The target was a protein-tyrosine-phosphatase from Azospirillaceae.

Target sequence: MMPPDSQTPDMTLPQPPNGTRYGMVNRRLGVLFVGRVNAGRSMMAEALLRHHAGHRFDAHSAGLTPVDRPNPYALARLRAEGVATAGLAPKPLERFMAPDAPPVDIVITVSELAATGMAGAWPGQPVTAHWALPDPDPALYPDADAPEVLVDAIFQDLRRRIDVLSVLPAHCLLALSQWQDEDDDGLRTA

Starting binder sequence: NALQFIREFLDEFAQTPHNHRKVDEFAEHVRRLLRRGMTPEQFTELANNLFDLLDMILQERKQ

Folding the sequences together gives this model.
């Protein structure tokens, strides 16, 4: 039961993990991670966000040029952490631009190609951010003896970034989008 | 407004004069960009800077 009539409390306070009415009144916030091929970085980010904060976020991922299969080292690393991998598959970015696509409130690019390729208007004008992460494709590192080492480093970086994202209350995350709309907001006096 | 709300949230977590100064610097930078308008690239940079600032604050709290 919610506390009485503090339903719109001071929005500056951190909320408990289930932010009282967030999941009951509004949908979870949609987060789309976009990479080049959606087999490593963006896929791991989707799985990690769903695992750690799925009660607050609907996690998704996509690629500009999706491949056929996930990076096996990325899958192995997720499984070693006990993170669910069922249903993870590379998918095209266009799935999230269709009229019936799930809502996306936050877009996070994880490759430079995705960051530059996605300049432009998104449906719903989501918050955009860029997490610069090295590409774990083993083909890019033919001399590496242990491709799982880079994957683990990326995994740990993603965990840290997802922890940070998860601390921000929904209202704080939504307030960021107002900066895109408001070069004339309350800074210009009436 | 949105900037004031975010500033107050960050200040709740900042526990040192250094981190309060970092929050102040971030807020003033956003205010300047809001007066001029932001490109999508500047907005993405500010969102990244917010995440980085919060990460720094949270790491200090874990000590």

All structures and effects on binding described here were predicted by computation, and none was measured in a laboratory.

## Step 1: Position 43

Mutating binder phenylalanine 43 to glutamate gave a variant that scored far below the starting design. Phe43, in helix 3, had rested against target Val127, Leu176, Trp179 and Gln180, whereas the variant could not be placed reliably. In this sequence, exchanging an aromatic ring for a charge may have disrupted a largely nonpolar contact.

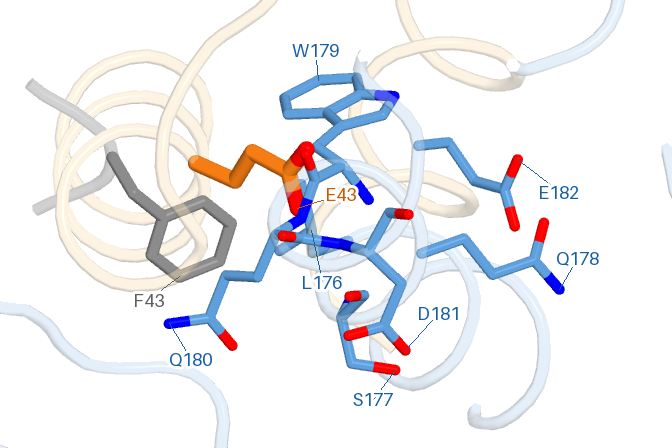
Phenylalanine 43 (gray) to glutamate (orange), overlaid on the earlier pose, with target Leu176 through Glu182 in blue. Only one of the repeated predictions is pictured each time, with dashes for its possible hydrogen bonds; the discussion ignores those that don't recur across predictions.

## Step 2: Position 1

Asparagine 1 to glycine, at the binder's N-terminus, scored above the starting design and was kept. Asn1 had no stable partner. Gly1 grazed target Glu182, and the backbone of binder Ala2 gained a hydrogen bond to that residue, perhaps helped by glycine's flexibility. Meanwhile, binder Phe43 lost target Val127 and Leu176, and binder Leu54 lost target Val167.

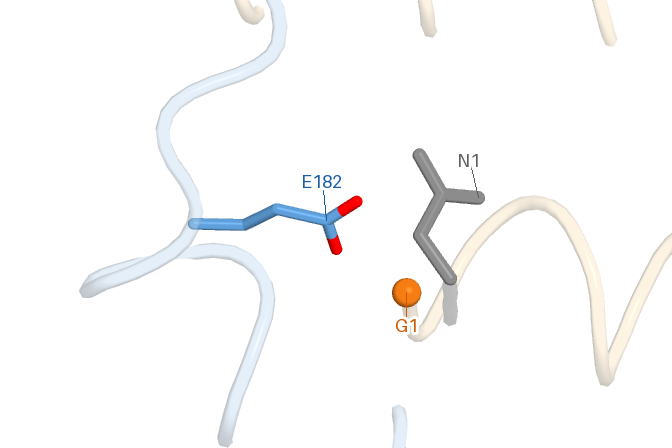
Asparagine 1 to glycine, beside target Glu182.

## Step 3: Position 46

Leucine 46 to valine, in binder helix 3, scored above the best design so far and was carried forward. Both side chains lay against target Trp179, but elsewhere binder Phe51 picked up target Leu173 and binder Leu54 recovered target Val167. The smaller residue may have let the helix settle more closely.

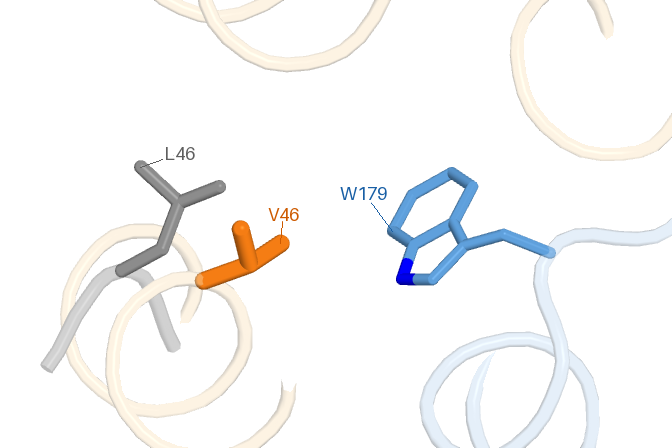
Leucine 46 to valine, with target Trp179.

## Step 4: Positions 9 and 48

Together, phenylalanine 9 to tryptophan and asparagine 48 to glutamine scored far below the best design so far. Phe9, in binder helix 1, had contacted target Leu13, Val167, Leu168 and Pro169. In a shifted pose, Trp9 met target Leu13 and Pro14, hydrogen bonding to the latter's backbone. In binder helix 3, Gln48 lacked the hydrogen bond that Asn48 made to the backbone of target His130, and Val46, Leu50 and Phe51 lost hydrophobic contacts. Either larger side chain could have displaced the binder.

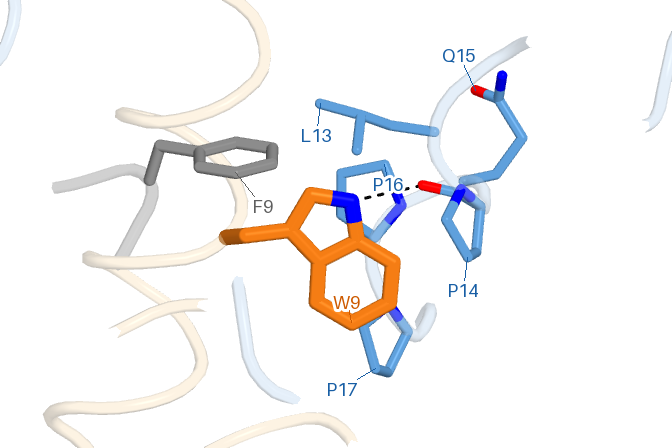
Phenylalanine 9 to tryptophan near target Leu13 through Pro17, with the old binder overlaid on the new pose.

## Step 5: Position 3

Changing leucine 3 to arginine in binder helix 1 left the variant scoring far below the best design so far. Leu3 had leaned on target Trp179, and with arginine no dependable complex was predicted. A long, charged side chain probably made a poorer cover for the indole ring at this spot.

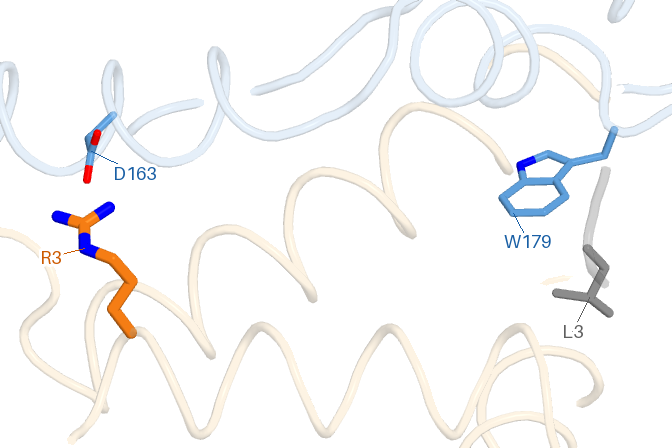
Leucine 3 to arginine, overlaid on the earlier pose, with target Asp163 and Trp179.

## Step 6: Positions 44 and 46

Threonine 44 to phenylalanine with valine 46 to methionine, both in binder helix 3, scored far below the best design so far. Thr44 had hydrogen bonded to target Thr128 and touched Ala129, while binder Val46 met target Trp179. The variant's placement was uncertain. Replacing a small hydrogen-bonding residue with a bulky ring was a plausible cause, although methionine may have contributed.

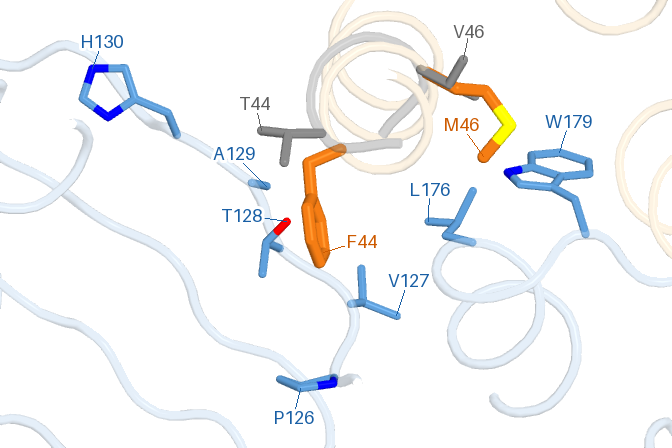
Threonine 44 to phenylalanine and valine 46 to methionine, overlaid on the earlier pose, with target Thr128, Ala129 and Trp179.

## Step 7: Positions 15 and 48

A binder combining glutamine 15 to arginine with asparagine 48 to aspartate scored far below the best design so far, and its position on the target was unresolved. Gln15, in a loop, had no lasting target contact, but Asn48 had bonded to the backbone of target His130. Aspartate lacks asparagine's hydrogen-bond donor, which might explain the result, though its effect was not isolated.

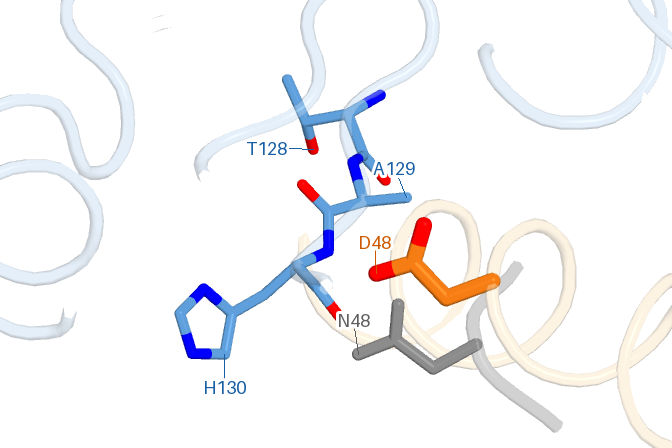
Asparagine 48 to aspartate, overlaid on the earlier pose, with target Thr128, Ala129 and His130.

## Step 8: Positions 34 and 55

Leucine 34 to lysine and aspartate 55 to glutamate jointly scored far below the best design so far. In binder helix 2, Lys34 traded leucine's packing against target Trp179 for a hydrogen bond to its backbone. In helix 3, Glu55 preserved both the salt bridge to target Arg160 and the contact with target Val164. Lost nonpolar packing therefore seemed the likelier cause, although neither mutation was tested alone.

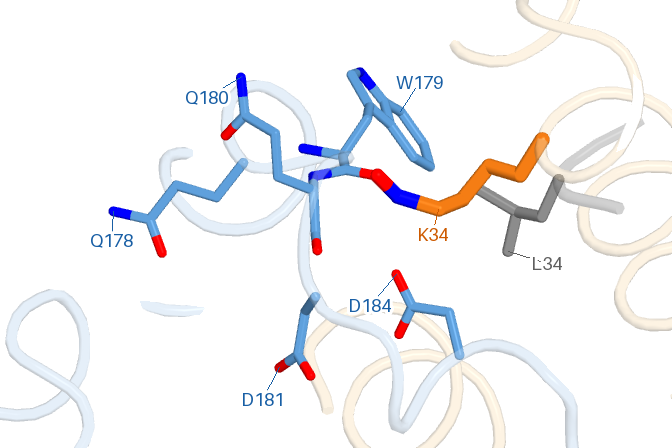
Leucine 34 to lysine, with target Gln178, Trp179 and Gln180.

## Step 9: Position 47

With alanine 47 changed to serine in helix 3, the binder scored below the best design so far. Ala47 had lightly touched target Val127, Thr128, Ala129 and Leu176. Serine hydrogen bonded to the Thr128 backbone and sat against Ala129, while binder Gly1 gained a hydrogen bond to target Asp185. However, binder Ile6 and Leu50 lost target Cys172 and Leu168, respectively. The added polar bonds apparently did not repay the lost packing.

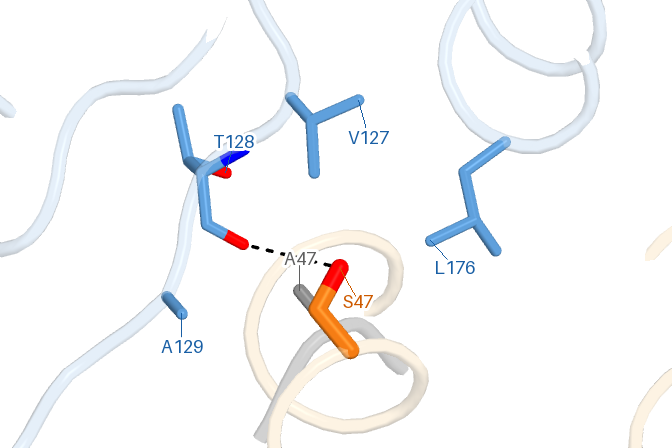
Alanine 47 to serine, among target Val127, Thr128, Ala129 and Leu176.

## Step 10: Position 35

Arginine 35 to lysine, in binder helix 2, scored about level with the best design so far and was not kept. Arg35 had no persistent target contact, and lysine only brushed target Asp183. Swapping one positive side chain for another at the rim seemed to matter little.

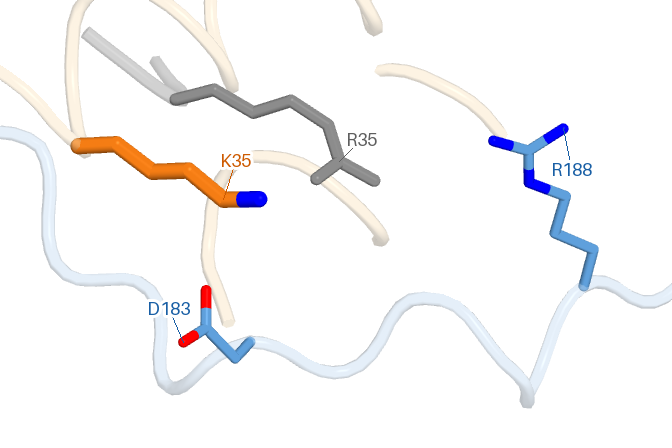
Arginine 35 to lysine, with target Asp183 and Arg188.

## Step 11: Position 48

On its own, asparagine 48 to histidine scored far below the best design so far. Binder Asn48 had hydrogen bonded to the backbone of target His130, whereas the variant had no trustworthy placement. Histidine can form hydrogen bonds too, so the result suggested that this site on the target strand required asparagine's particular size and geometry.

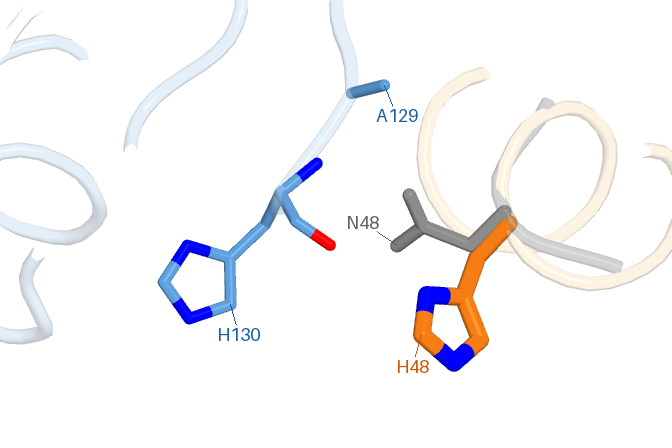
Asparagine 48 to histidine, overlaid on the earlier pose, with target Ala129 and His130.

## Step 12: Positions 15 and 44

Pairing glutamine 15 to leucine with threonine 44 to leucine produced a binder that scored far below the best design so far and could not be positioned with confidence. Gln15 had no regular target partner, while Thr44 had bonded to target Thr128. Leucine has no hydroxyl to offer, making position 44 the more obvious suspect without excluding the loop mutation.

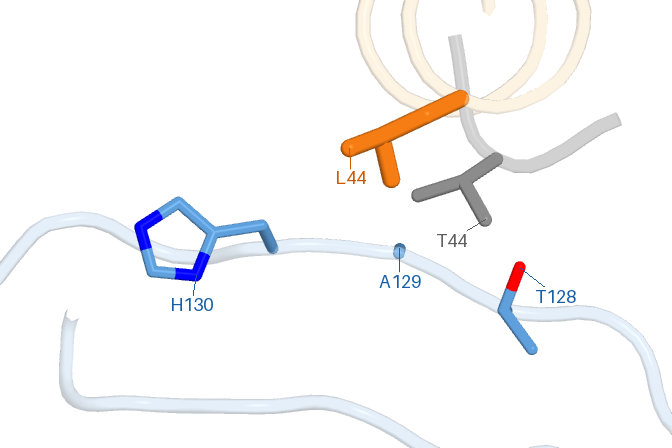
Threonine 44 to leucine, with target Thr128, Ala129 and His130.

## Step 13: Position 17

Proline 17 to asparagine, in binder helix 2, scored far below the best design so far. Pro17 had made no consistent contact with the target, yet the variant lacked a well-defined binding mode. The contacts did not explain this, though proline's rigidity may have helped shape the binder itself.

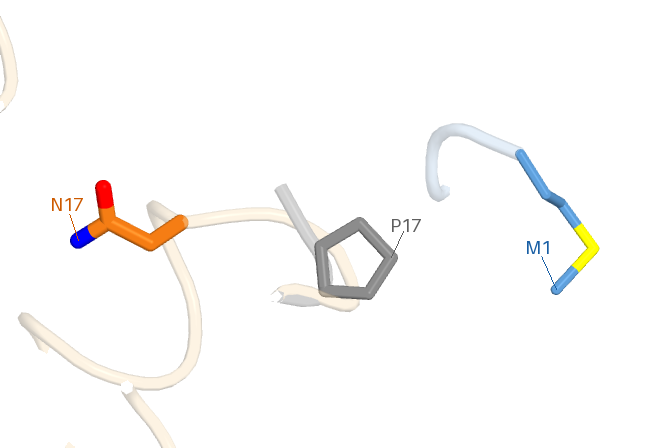
Proline 17 to asparagine, overlaid on the earlier pose, with target Met1.

## Step 14: Positions 43 and 47

Phenylalanine 43 to methionine, made alongside alanine 47 to glutamate, scored far below the best design so far. Binder Phe43 had adjoined target Trp179, and binder Ala47 had sat close to target Leu176 and the strand from Val127 to Ala129. No reliable arrangement emerged for the variant. Glutamate may have been too large and polar for alanine's space, but the two effects were not separated.

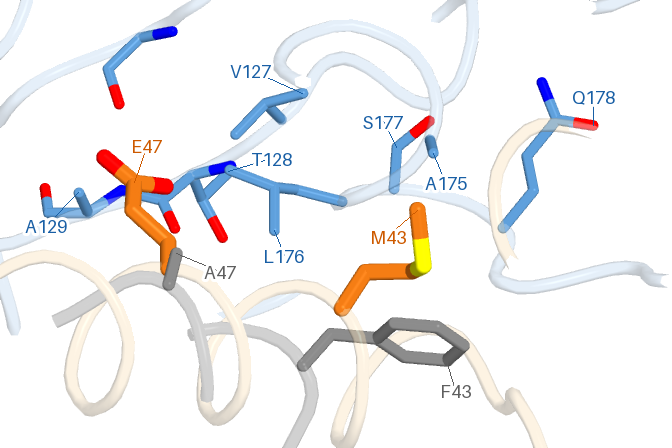
Phenylalanine 43 to methionine and alanine 47 to glutamate, overlaid on the earlier pose, with target Val127, Thr128, Ala129 and Leu176.

## Step 15: Positions 5 and 43

The combination of phenylalanine 5 to aspartate and phenylalanine 43 to glutamate scored above the best design so far and replaced it. The pose shifted: in binder helix 1, Phe5 had been touching target Pro16, whereas Asp5 met target His171, a reasonable partner for a carboxylate. Binder Glu43 kept the contact with target Trp179, and binder Asn48 gained target Ala129.

The same glutamate had scored far below the starting design in step 1, so its effect appeared to depend on context. Asp5, or the earlier Gly1 and Val46, may have made it acceptable in this binder.

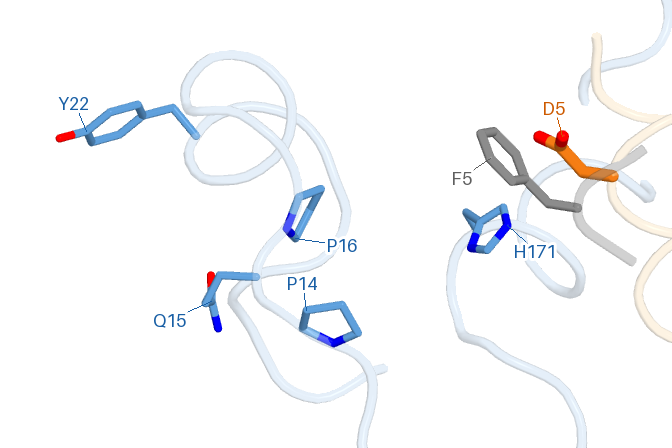
Phenylalanine 5 to aspartate, with target Pro16, Tyr22 and His171.

## Step 16: Positions 6 and 44

Isoleucine 6 to proline plus threonine 44 to isoleucine scored far below the best design so far, leaving the binder's placement in doubt. Ile6 had contacted target Cys172 and Trp179, and proline could have distorted helix 1. At binder position 44, isoleucine kept threonine's branching but could not replace its hydrogen bond to target Thr128. Either change might have sufficed.

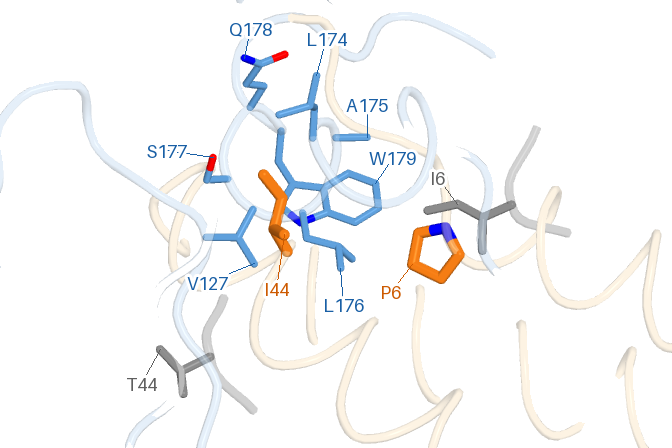
Isoleucine 6 to proline and threonine 44 to isoleucine, overlaid on the earlier pose, with target Val127 and Leu174 through Trp179.

## Step 17: Positions 31 and 55

When arginine 31 to valine accompanied aspartate 55 to leucine, the variant scored far below the best design so far. Arg31, in binder helix 2, had only skimmed target Asp185, but binder Asp55 had formed a salt bridge with target Arg160 and touched Val164. The new complex was poorly defined, possibly because that charge pair was gone, although an effect of valine could not be ruled out.

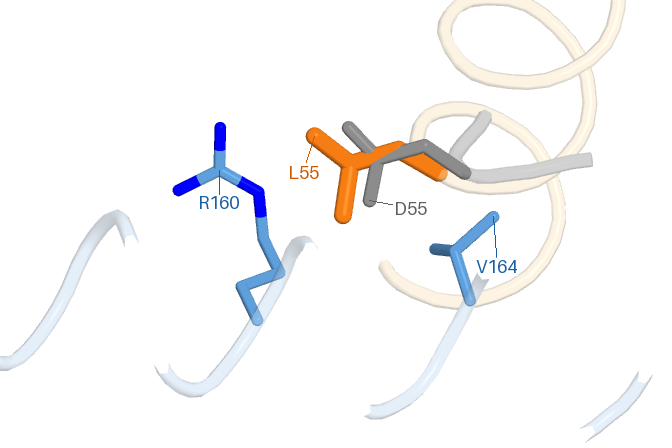
Aspartate 55 to leucine, overlaid on the earlier pose, with target Arg160 and Val164.

## Step 18: Positions 42 and 54

Glutamine 42 to aspartate and leucine 54 to valine, both in binder helix 3, together scored above the best design so far and were kept. Neither residue at position 42 engaged the target steadily. Val54 retained target Val164 and Leu168 but gave up Val167. Binder Ala2 and Ile6 gained target Ala175, and binder Phe9 exchanged target Val167 for Cys172. The smaller valine may have let helix 1 resettle, but neither mutation could be credited alone.

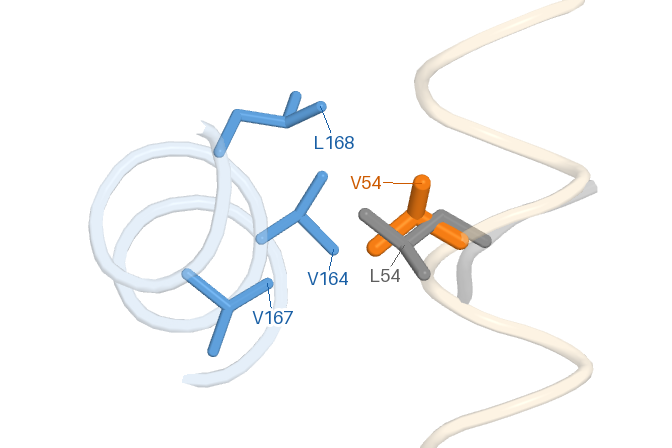
Leucine 54 to valine, with target Val164, Val167 and Leu168.

## What the predictions favored

The design from step 18 was the best overall, scoring far above the start with a confidently predicted interface. It carried the new residues Gly1, Asp5, Asp42, Glu43, Val46 and Val54.

Final binder sequence: GALQDIREFLDEFAQTPHNHRKVDEFAEHVRRLLRRGMTPEDETEVANNLFDLVDMILQERKQ

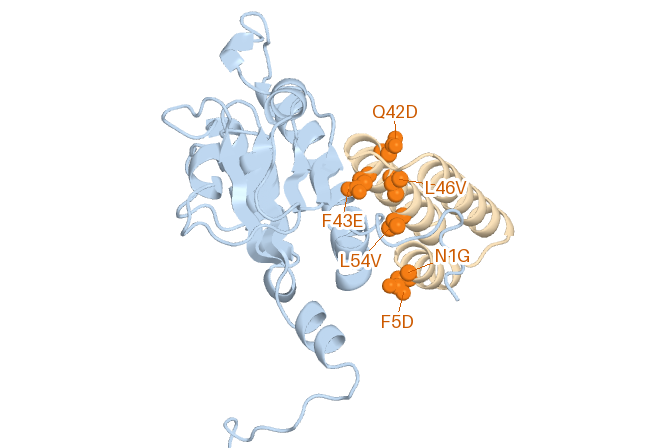
The final complex, with the target in pale blue, the binder in pale orange and the side chains that differ from the start as orange spheres.

The predictions favored a hydrophobic binder face along the target's largely helical stretch from Val164 to Leu176. Binder Ile6, Phe9, Phe13, Leu50, Phe51, Val54 and Leu58 supplied it, while binder Ala2, Ile6, Val30, Leu34, Met38, Glu43 and Val46 surrounded target Trp179. Modest size was enough at binder positions 46 and 54, where the higher-scoring designs carried valine.

Beside this face, the favored binders held specific polar residues: Thr44 bonding to target Thr128, Asn48 to the backbone of target His130, and Asp55 pairing with target Arg160. They also kept a small, nonpolar Ala47, a flexible Gly1 and a rigid Pro17. Acidic residues at binder positions 5 and 43 were favored as a pair in an already modified sequence, so they offered no general rule.

Single mutations argued against arginine at binder position 3, asparagine at 17, serine at 47 and histidine at 48. Less certainly, because the evidence came from paired mutations, the predictions disfavored larger hydrophobic residues at 44, glutamine or aspartate at 48, proline at 6, tryptophan at 9, a charge at 34 or 47, and loss of the acid at 55.